The target is Autophagy-related protein 16-1.

Target sequence: MAAKFLGEPSKVITGSHDRTLKIWDLRSRMCTETKFAGSSCNDLVTSDGAGSTIISGHFDKRIRFWDIRTEMSANHIMLQGKVTSLDLSRDSNYLLACVRDDTIQLIDLRMNTIVRSFSHDSFKVGCDWSRAAFGPGGRLLAVGAADGAAYVWNTHSGKLEAVLKDHTTAVTAVSWHPQSGLLASVDRAKRAVIWGDL

Starting binder sequence: MIKIEKKDNKIIIRLKGFKPSQYPRIIKKAMDFAEFIKEKIKENGEDLDEEDLEKELKKFLKDVKDDDDDDDKKGKDDLEIIIKPFLK

Folding the sequences together gives this model.
């Protein structure tokens, strides 16, 4: 389940396992609109700028695009597995999707096409909510894996830059420091590792 | 309670008395702390000892502790944060 603000501080969109996206007015605490997706929503992001486009990732292997100004879904991208997470690049031109087929997909949002797929024989997605994330500047991405490692790819070349192994259980979340490029990884047992040149 | 151990090119931070709901904020502060350590080594060549590191980390976590005055009998969880270099 995910929640994001819609350009205005009083409006939030949520996605849930009930197969809907809902828009809420926080002042009244009332749902003002329901969009029916037909599949459980695991994550969503809103486009930068005017906040006119919503992108959601679903258990039925689809990424769906929604125009906030209309009730109609604009289109979708079909994948080969459940979508576990979405991350939007800072310039809003690219989208990362972590997919249950053990890949990370890079999507060019100007063309709505997959421009690169990231995989490795040892990389397995550890859970249905595993998160992949862009690093600062968008040159690197990171994602936690079932084997207790965090995997780091170069987004431009597709090269696997690092396999950061220290956790004894699946790594479920990663986070980048916004300026320095330090990376934090967290496992299911709530142990954290911070990676960087010290 | 904050305890820091320096071992094998790692800095091990053990924290007690925080609620699990605070862990994301604590980890974010620990990343700021790791950047502070990196800058101190780069600028001065100094390697702070464990007591100095604990003193500095307390400053980074000050705001988190101020939010913990509520009676939280359930919040007795340990958090371990390890700061280590990238492997190349």
């Amino acid at each position: 389940m995910a929640a994001k603000f819609l350009g205005e501080p009083s409006k939030v969109i949520t996605g849930s396992h009930d197969r809907t996206l809902k828009i809420w007015d926080l002042r009244s605490r009332m749902c003002t609109e329901t969009k029916f997706a037909g599949s459980s929503c695991n994550d969503l992001v809103t486009s930068d700028g005017a906040g006119s486009t919503i992108i959601s990732g679903h258990f039925d292997k689809r990424i769906r695009f929604w125009d906030i100004r209309t009730e109609m879904s604009a289109n979708h991208i079909m994948l080969q597995g459940k979508v576990t997470s979405l991350d939007l690049s800072r310039d809003s031109n690219y989208l990362l999707a972590c997919v249950r087929d053990d890949t990370i997909q890079l999507i060019d949002l100007r063309m709505n096409t997959i421009v690169r797929s990231f995989s490795h024989d040892s990389f397995k997605v550890g859970c249905d909510w595993s998160r992949a994330a862009f690093g600062p500047g968008g040159r690197l991405l990171a994602v936690g894996a079932a084997d207790g490692a965090a995997y780091v790819w170069n987004t431009h070349s597709g090269k696997l830059e690092a396999v950061l192994k220290d956790h004894t259980t699946a790594v479920t979340a990663v986070s980048w420091h916004p300026q320095s490029g330090l990376l934090a990884s967290v496992d299911r047992a709530k142990r954290a590792v911070i990676w960087g040149d010290l | 309670m904050i305890k820091i151990e320096k071992k094998d090119n790692k800095i091990i931070i053990r924290l007690k008395g925080f609620k699990p709901s605070q862990y994301p904020r604590i980890i974010k502060k620990a990343m700021d702390f790791a950047e502070f350590i990196k800058e101190k080594i780069k600028e001065n060549g100094e390697d702070l000892d464990e007591e100095d590191l604990e003193k500095e980390l307390k400053k980074f976590l000050k705001d988190v502790k101020d939010d913990d005055d509520d009676d939280d009998k359930k919040g007795k969880d340990d958090l371990e944060i390890i700061i280590k270099p990238f492997l190349k």

All structures and changes in binding described here are computed predictions, not laboratory measurements.

We begin with Y23W+A34F, in the binder's first helix. Y23 grazes target K190, and A34 lies at the edge of target L182, I194 and L198. The mutant is predicted to be neutral, so we keep the starting design. W23 now rests against K190, and F34 and binder E35 against L182, but this extra contact brings no evident gain.

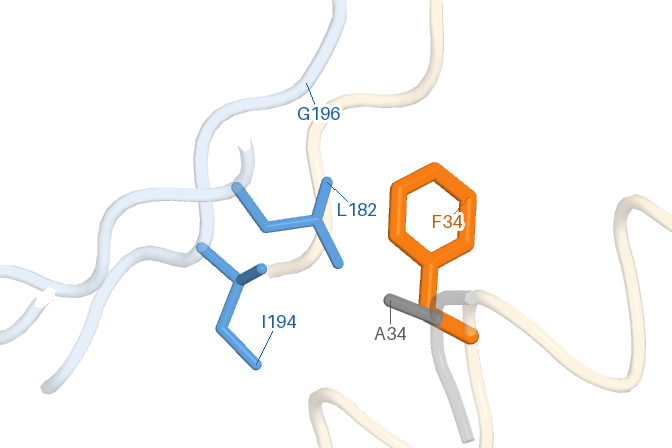
A34F beside target L182, I194 and G196, with the old side chain gray, the new one orange and target residues blue. Dashes in these pictures mark polar contacts in a single prediction; the discussion ignores those that don't recur across predictions.

R14T+P24M+E51K changes the binder's second strand and both helices, at positions without lasting target contact. Predicted affinity is essentially unchanged. The new side chains make no stable contact either, which probably explains the tolerance.

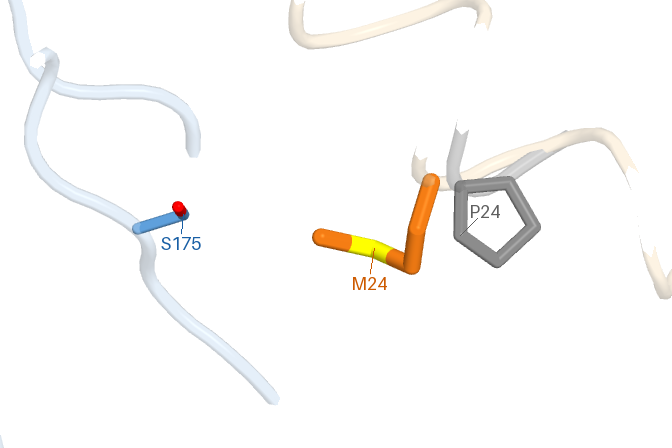
P24M, shown with target S175.

Next is I81F+F86L. I81, in the binder's third strand, sits against target A192 and I194, while F86, in the following loop, meets target L164, W195 and G196. Predicted affinity decreases. Both new residues keep those partners, though binder I27 loses target A192. Phenylalanine may be too bulky at 81, but the two replacements cannot be separated.

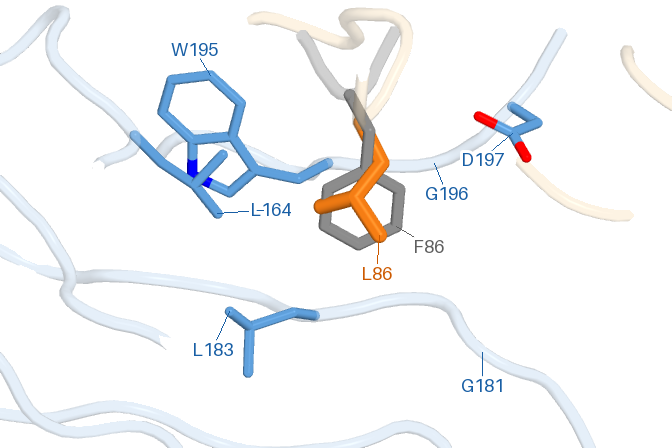
F86L among target L164, G181, L183, W195, G196 and D197.

In E35S+I83K+L87F, helix residue E35 skims target S180 and L182, strand residue I83 lies against target I194 and L198, and loop residue L87 has no regular partner. This combination is predicted to be deleterious. S35 and F87 make only faint contacts, and although binder K38 gains L198, K83 loses I194. A charge probably suits this hydrophobic patch poorly.

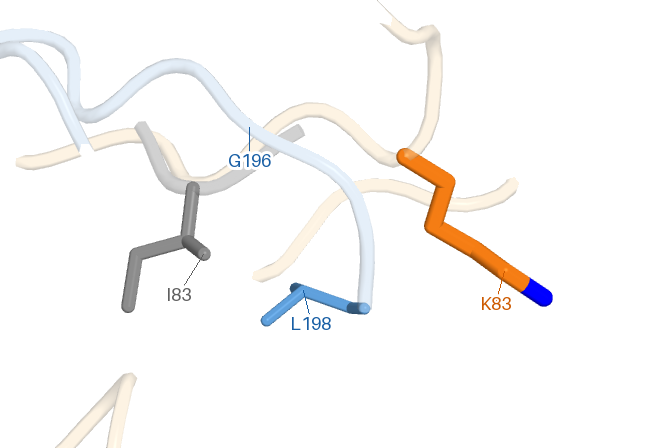
I83K near target G196 and L198, with the old binder laid onto the new pose.

K10Y+D32Q+I81F alters a salt bridge from the second strand to target D166, a hydrogen bond from the first helix to target H177, and the contact with target A192 and I194. Predicted affinity is far lower. The binder can no longer be placed reliably, so we cannot tell whether disrupted polar contacts or added bulk matter more.

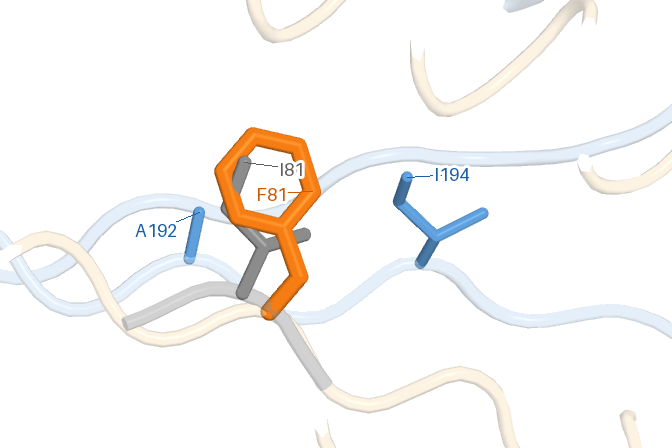
I81F, shown with target A192 and I194.

Now consider K38Q+I82V. K38, in the first helix, only brushes target D197, while I82 pairs its backbone with target A192 and I194. Predicted affinity increases, and this becomes the best design so far. V82 preserves the strand pairing, and Q38 forms a hydrogen bond to the backbone of D197. That bond is a plausible source of the gain, though neither replacement is tested alone.

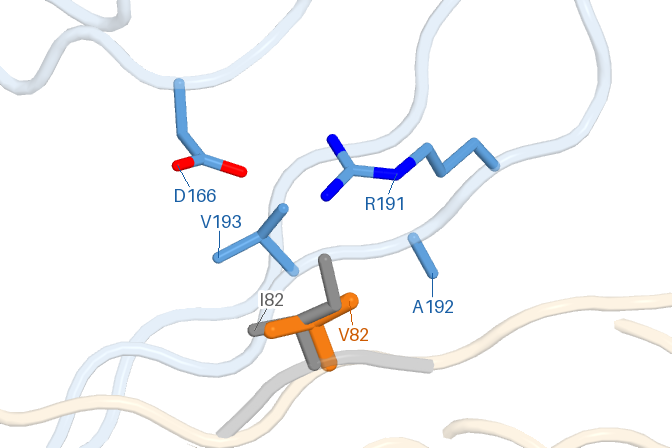
I82V beside target D166, R191, A192 and V193.

P20A+M31D+V82P involves P20, which has no lasting contact, M31, which nestles among target W176, H177, A184 and I194, and the strand-pairing V82. The mutant is predicted to be strongly deleterious, and no reliable complex emerges. Aspartate would bury a charge in a largely nonpolar site, and proline lacks the backbone NH needed for pairing. Either could be responsible.

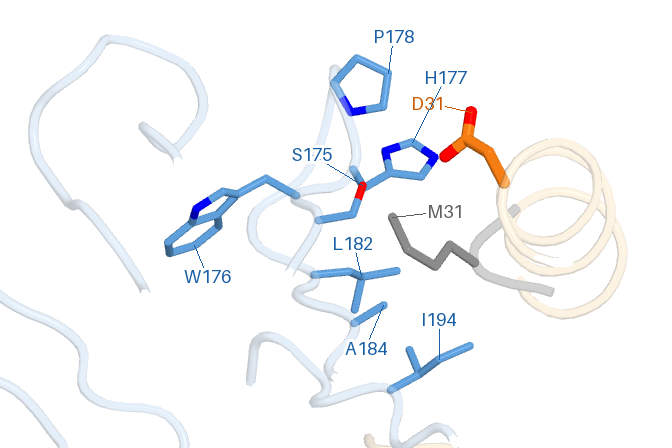
M31D among target S175, W176, H177, P178, L182, A184 and I194, with the mutant laid onto the earlier design's pose.

M31L+F86I changes that same methionine and the phenylalanine lying against target L164, W195 and G196. The pair is predicted to be beneficial, and we carry both forward. L31 gives up target W176 but adds S175, L182 and L183, and binder E35 settles against target H177. I86 keeps the same neighbours. Branched leucine may fill the site around 31 better, although the credit could be shared.

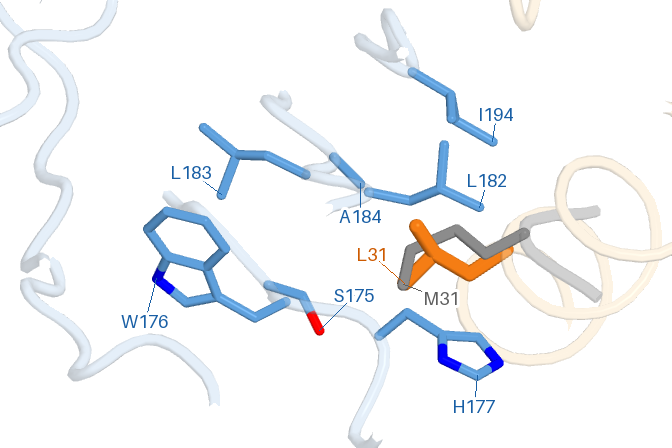
M31L among target S175, W176, H177, L182, L183, A184 and I194.

A30L+Q38E+I41F lies entirely in the first helix. A30 and I41 lightly touch target I194 and L198, respectively, and Q38 bonds to the backbone of target D197. Predicted affinity is lower than for the best design so far. That bond disappears, the larger residues gain nothing, and binder L31 loses I194. Glutamate cannot donate a hydrogen bond as glutamine does, and D197 may repel it.

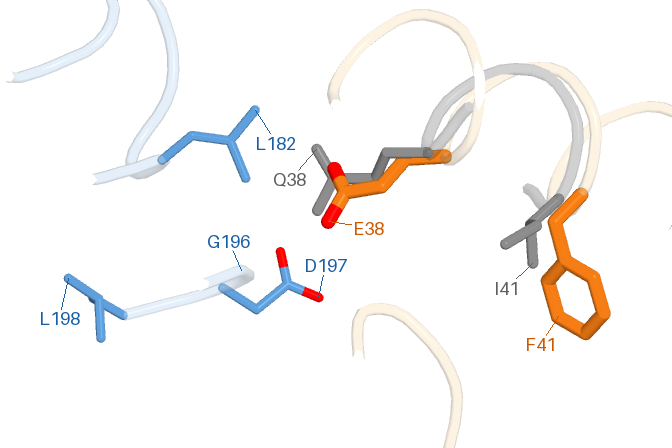
Q38E and I41F near target L182, G196, D197 and L198.

With Y23N+I81F, we change the tyrosine resting on target K190 and the isoleucine against target A192 and I194. Predicted affinity decreases sharply. N23 scarcely reaches K190, and F81 loses I194. Every mutant carrying I81F has now fared worse, suggesting that the ring fits badly, though it always comes with other replacements.

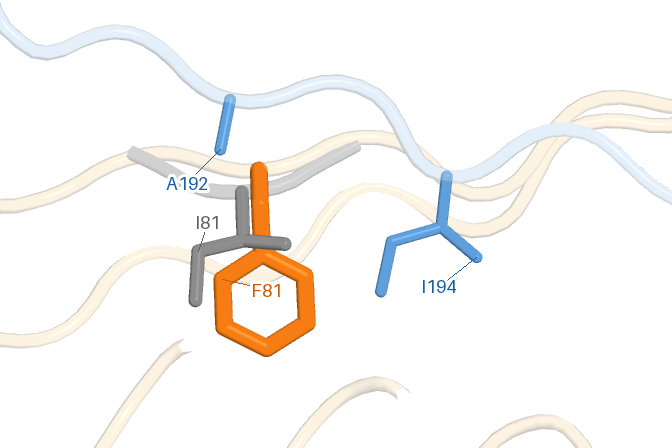
I81F next to target A192 and I194.

Y23F+D32N+D66E alters the contact with target K190, the hydrogen bond to target H177, and a second-helix position with no target partner. The predicted effect is neutral, and the best design so far stands. F23 and N32 retain their interactions, so neither the hydroxyl at 23 nor the charge at 32 appears essential.

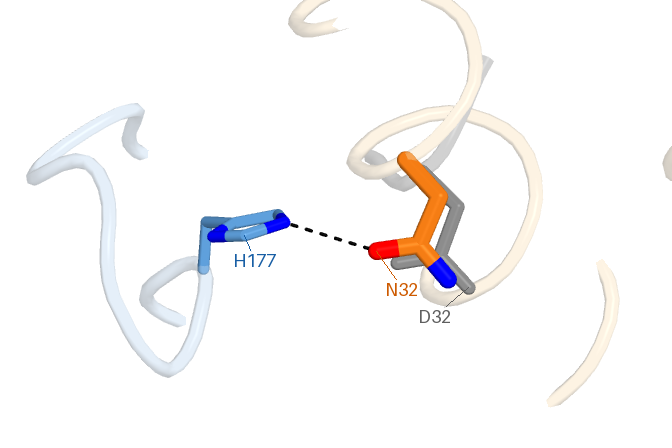
D32N beside target H177.

In D32E+L79A+E80P, D32 bonds to target H177, and in the third strand L79 grazes target K190 while E80 forms a salt bridge with target R191 and a backbone bond with target A192. Predicted affinity decreases. P80 keeps the backbone bond but not the salt bridge, and the longer E32 loses its hydrogen bond. These two polar losses may account for the decline.

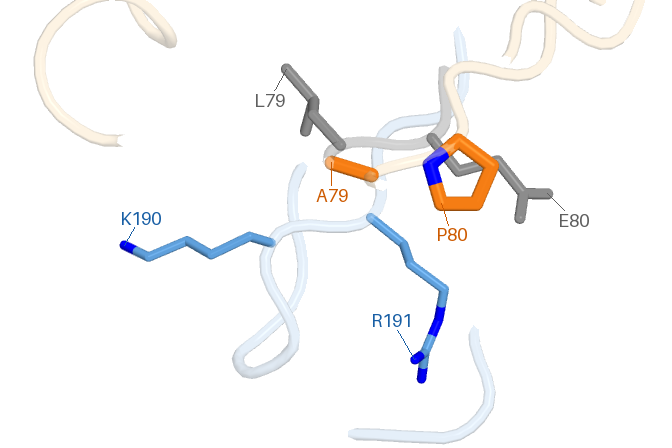
E80P and L79A with target K190 and R191.

P20H+L79Y replaces a helix proline without a stable partner and the leucine at the edge of target K190. Predicted affinity is about the same, and neither is kept. Y79 leans on K190, and binder Y23 gains target V186 and a bond to the K190 backbone, while binder I27 loses target A192. The gains and loss may offset each other.

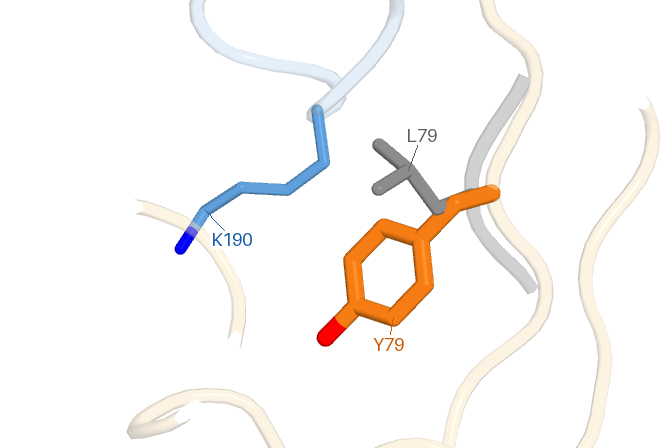
L79Y beside target K190.

For E35T+Q38N+V82F, the old residues hydrogen-bond to target H177, the backbone of target D197, and the paired target strand, respectively. This mutant is predicted to be neutral, so it is set aside. T35 bonds to target S180, and F82 keeps the pairing while adding contact with target R191 and V193. These gains perhaps compensate for the shorter N38 losing its bond.

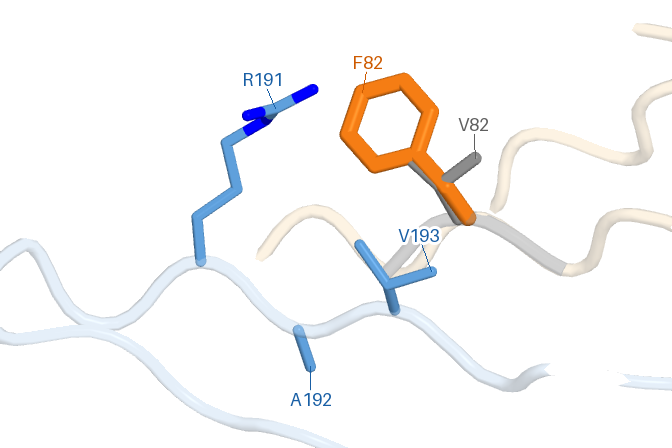
V82F with target R191, A192 and V193.

I81V+K84Q changes two third-strand residues. I81 contacts target A192 and I194, while K84 forms a salt bridge with target D166, lies along V193 and W195, and pairs with the I194 and G196 backbone. Predicted affinity holds steady, and nothing is carried forward. Both keep most of their contacts, and binder K10 takes over the salt bridge, possibly masking its loss at 84.

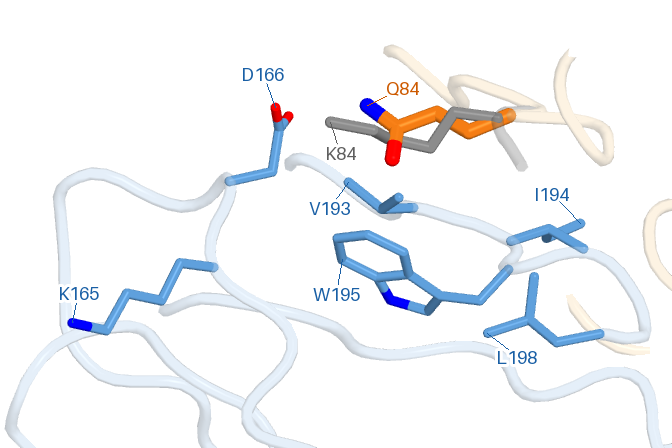
K84Q among target K165, D166, V193, I194, W195 and L198.

I81K+K84E changes the same two residues, with their hydrophobic contacts and the bridge to target D166. Here predicted affinity is much lower. The binder shifts, both positions lose their contacts, and binder N9 pairs with target G196 instead. A lysine in a hydrophobic site and a glutamate facing an aspartate could each destabilize the original arrangement.

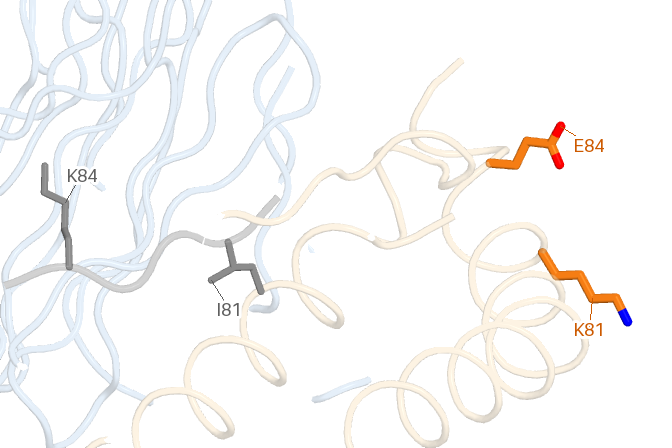
K84E and I81K, with the old binder laid onto the new pose and no target residue close enough to be drawn.

D8G+E35D+L79Y involves a loop aspartate without target contact, the glutamate bonded to target H177, and the leucine grazing target K190. Predicted affinity is higher, giving a new best design so far. D35 still touches H177, and Y79 spreads across target K190, R191 and A192. Binder D77 forms a salt bridge with K190 and binder E80 bonds to its backbone, while binder Y23 and I27 lose contacts. The extended strand pairing may explain the gain, but L79Y was neutral alongside P20H, so context seems to matter.

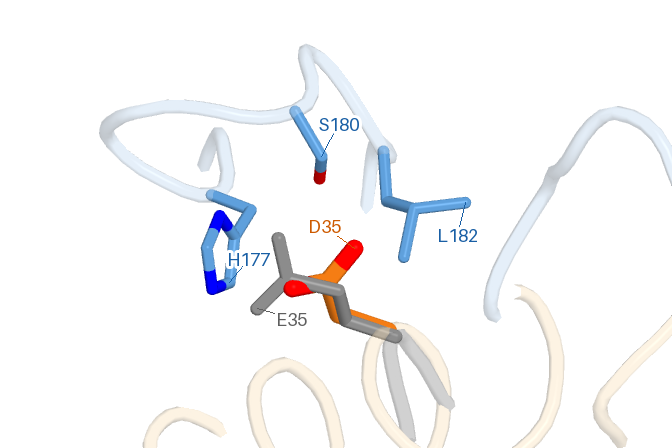
E35D near target H177, S180 and L182.

A30M+A34L+D77L changes two helix alanines that skim target I194, with A34 also near target L182, and the loop aspartate bridged to target K190. It is predicted to be severely deleterious, with no dependable placement of the binder. The salt bridge cannot survive, and the helix may be crowded, although the starting design tolerated phenylalanine at 34.

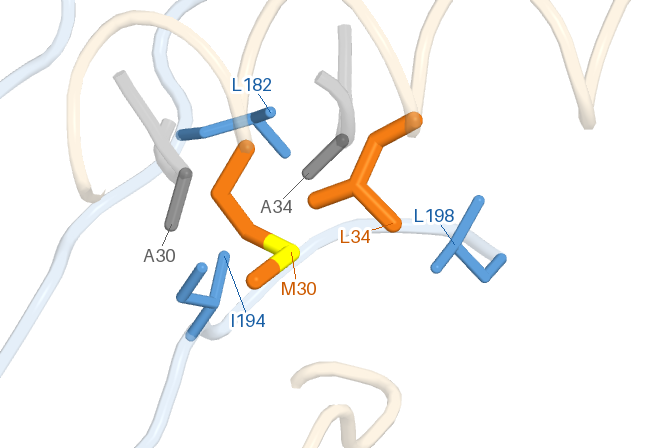
A34L and A30M near target L182, I194 and L198.

The best design overall carries D8G+M31L+E35D+K38Q+L79Y+I82V+F86I. Its interface is modelled with confidence, and its predicted affinity is far higher than that of the starting design.

Final binder sequence: MIKIEKKGNKIIIRLKGFKPSQYPRIIKKALDFADFIQEKIKENGEDLDEEDLEKELKKFLKDVKDDDDDDDKKGKDDYEIVIKPILK

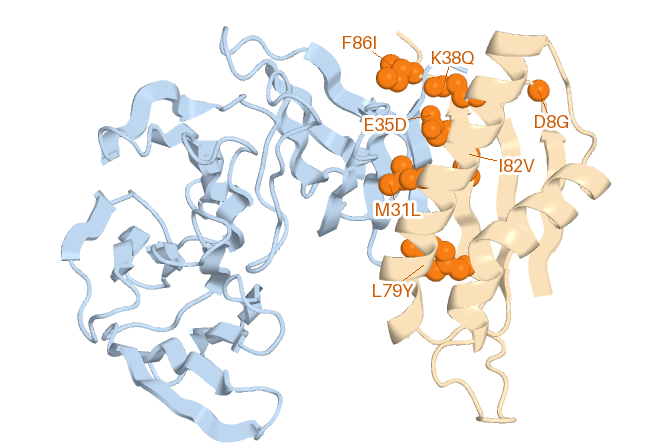
The whole final complex, with the target pale blue, the binder pale orange and side chains that differ from the start as orange spheres.

The predictions favor a binder strand that pairs with the target from K190 to G196, through the backbone of binder positions 80, 82, 84 and 86. They favor aliphatic side chains at 81 and 83, against target A192, I194 and L198, and at 86, against target W195. Target K190 and R191 are met by acidic residues at 77 and 80 with tyrosine at 79, and target D166 by a lysine at 84 or 10.

On the binder's helix, the predictions favor leucine at 31 against target L182, A184 and I194, aspartate or asparagine at 32 for target H177, and glutamine at 38 for the D197 backbone. Position 35 accepts several polar residues.

Judging from combined replacements, they disfavor charges at 31, 81 and 83, phenylalanine at 81, proline in the pairing strand, larger residues at 30, and glutamate at 38 or 84, where it faces a target aspartate.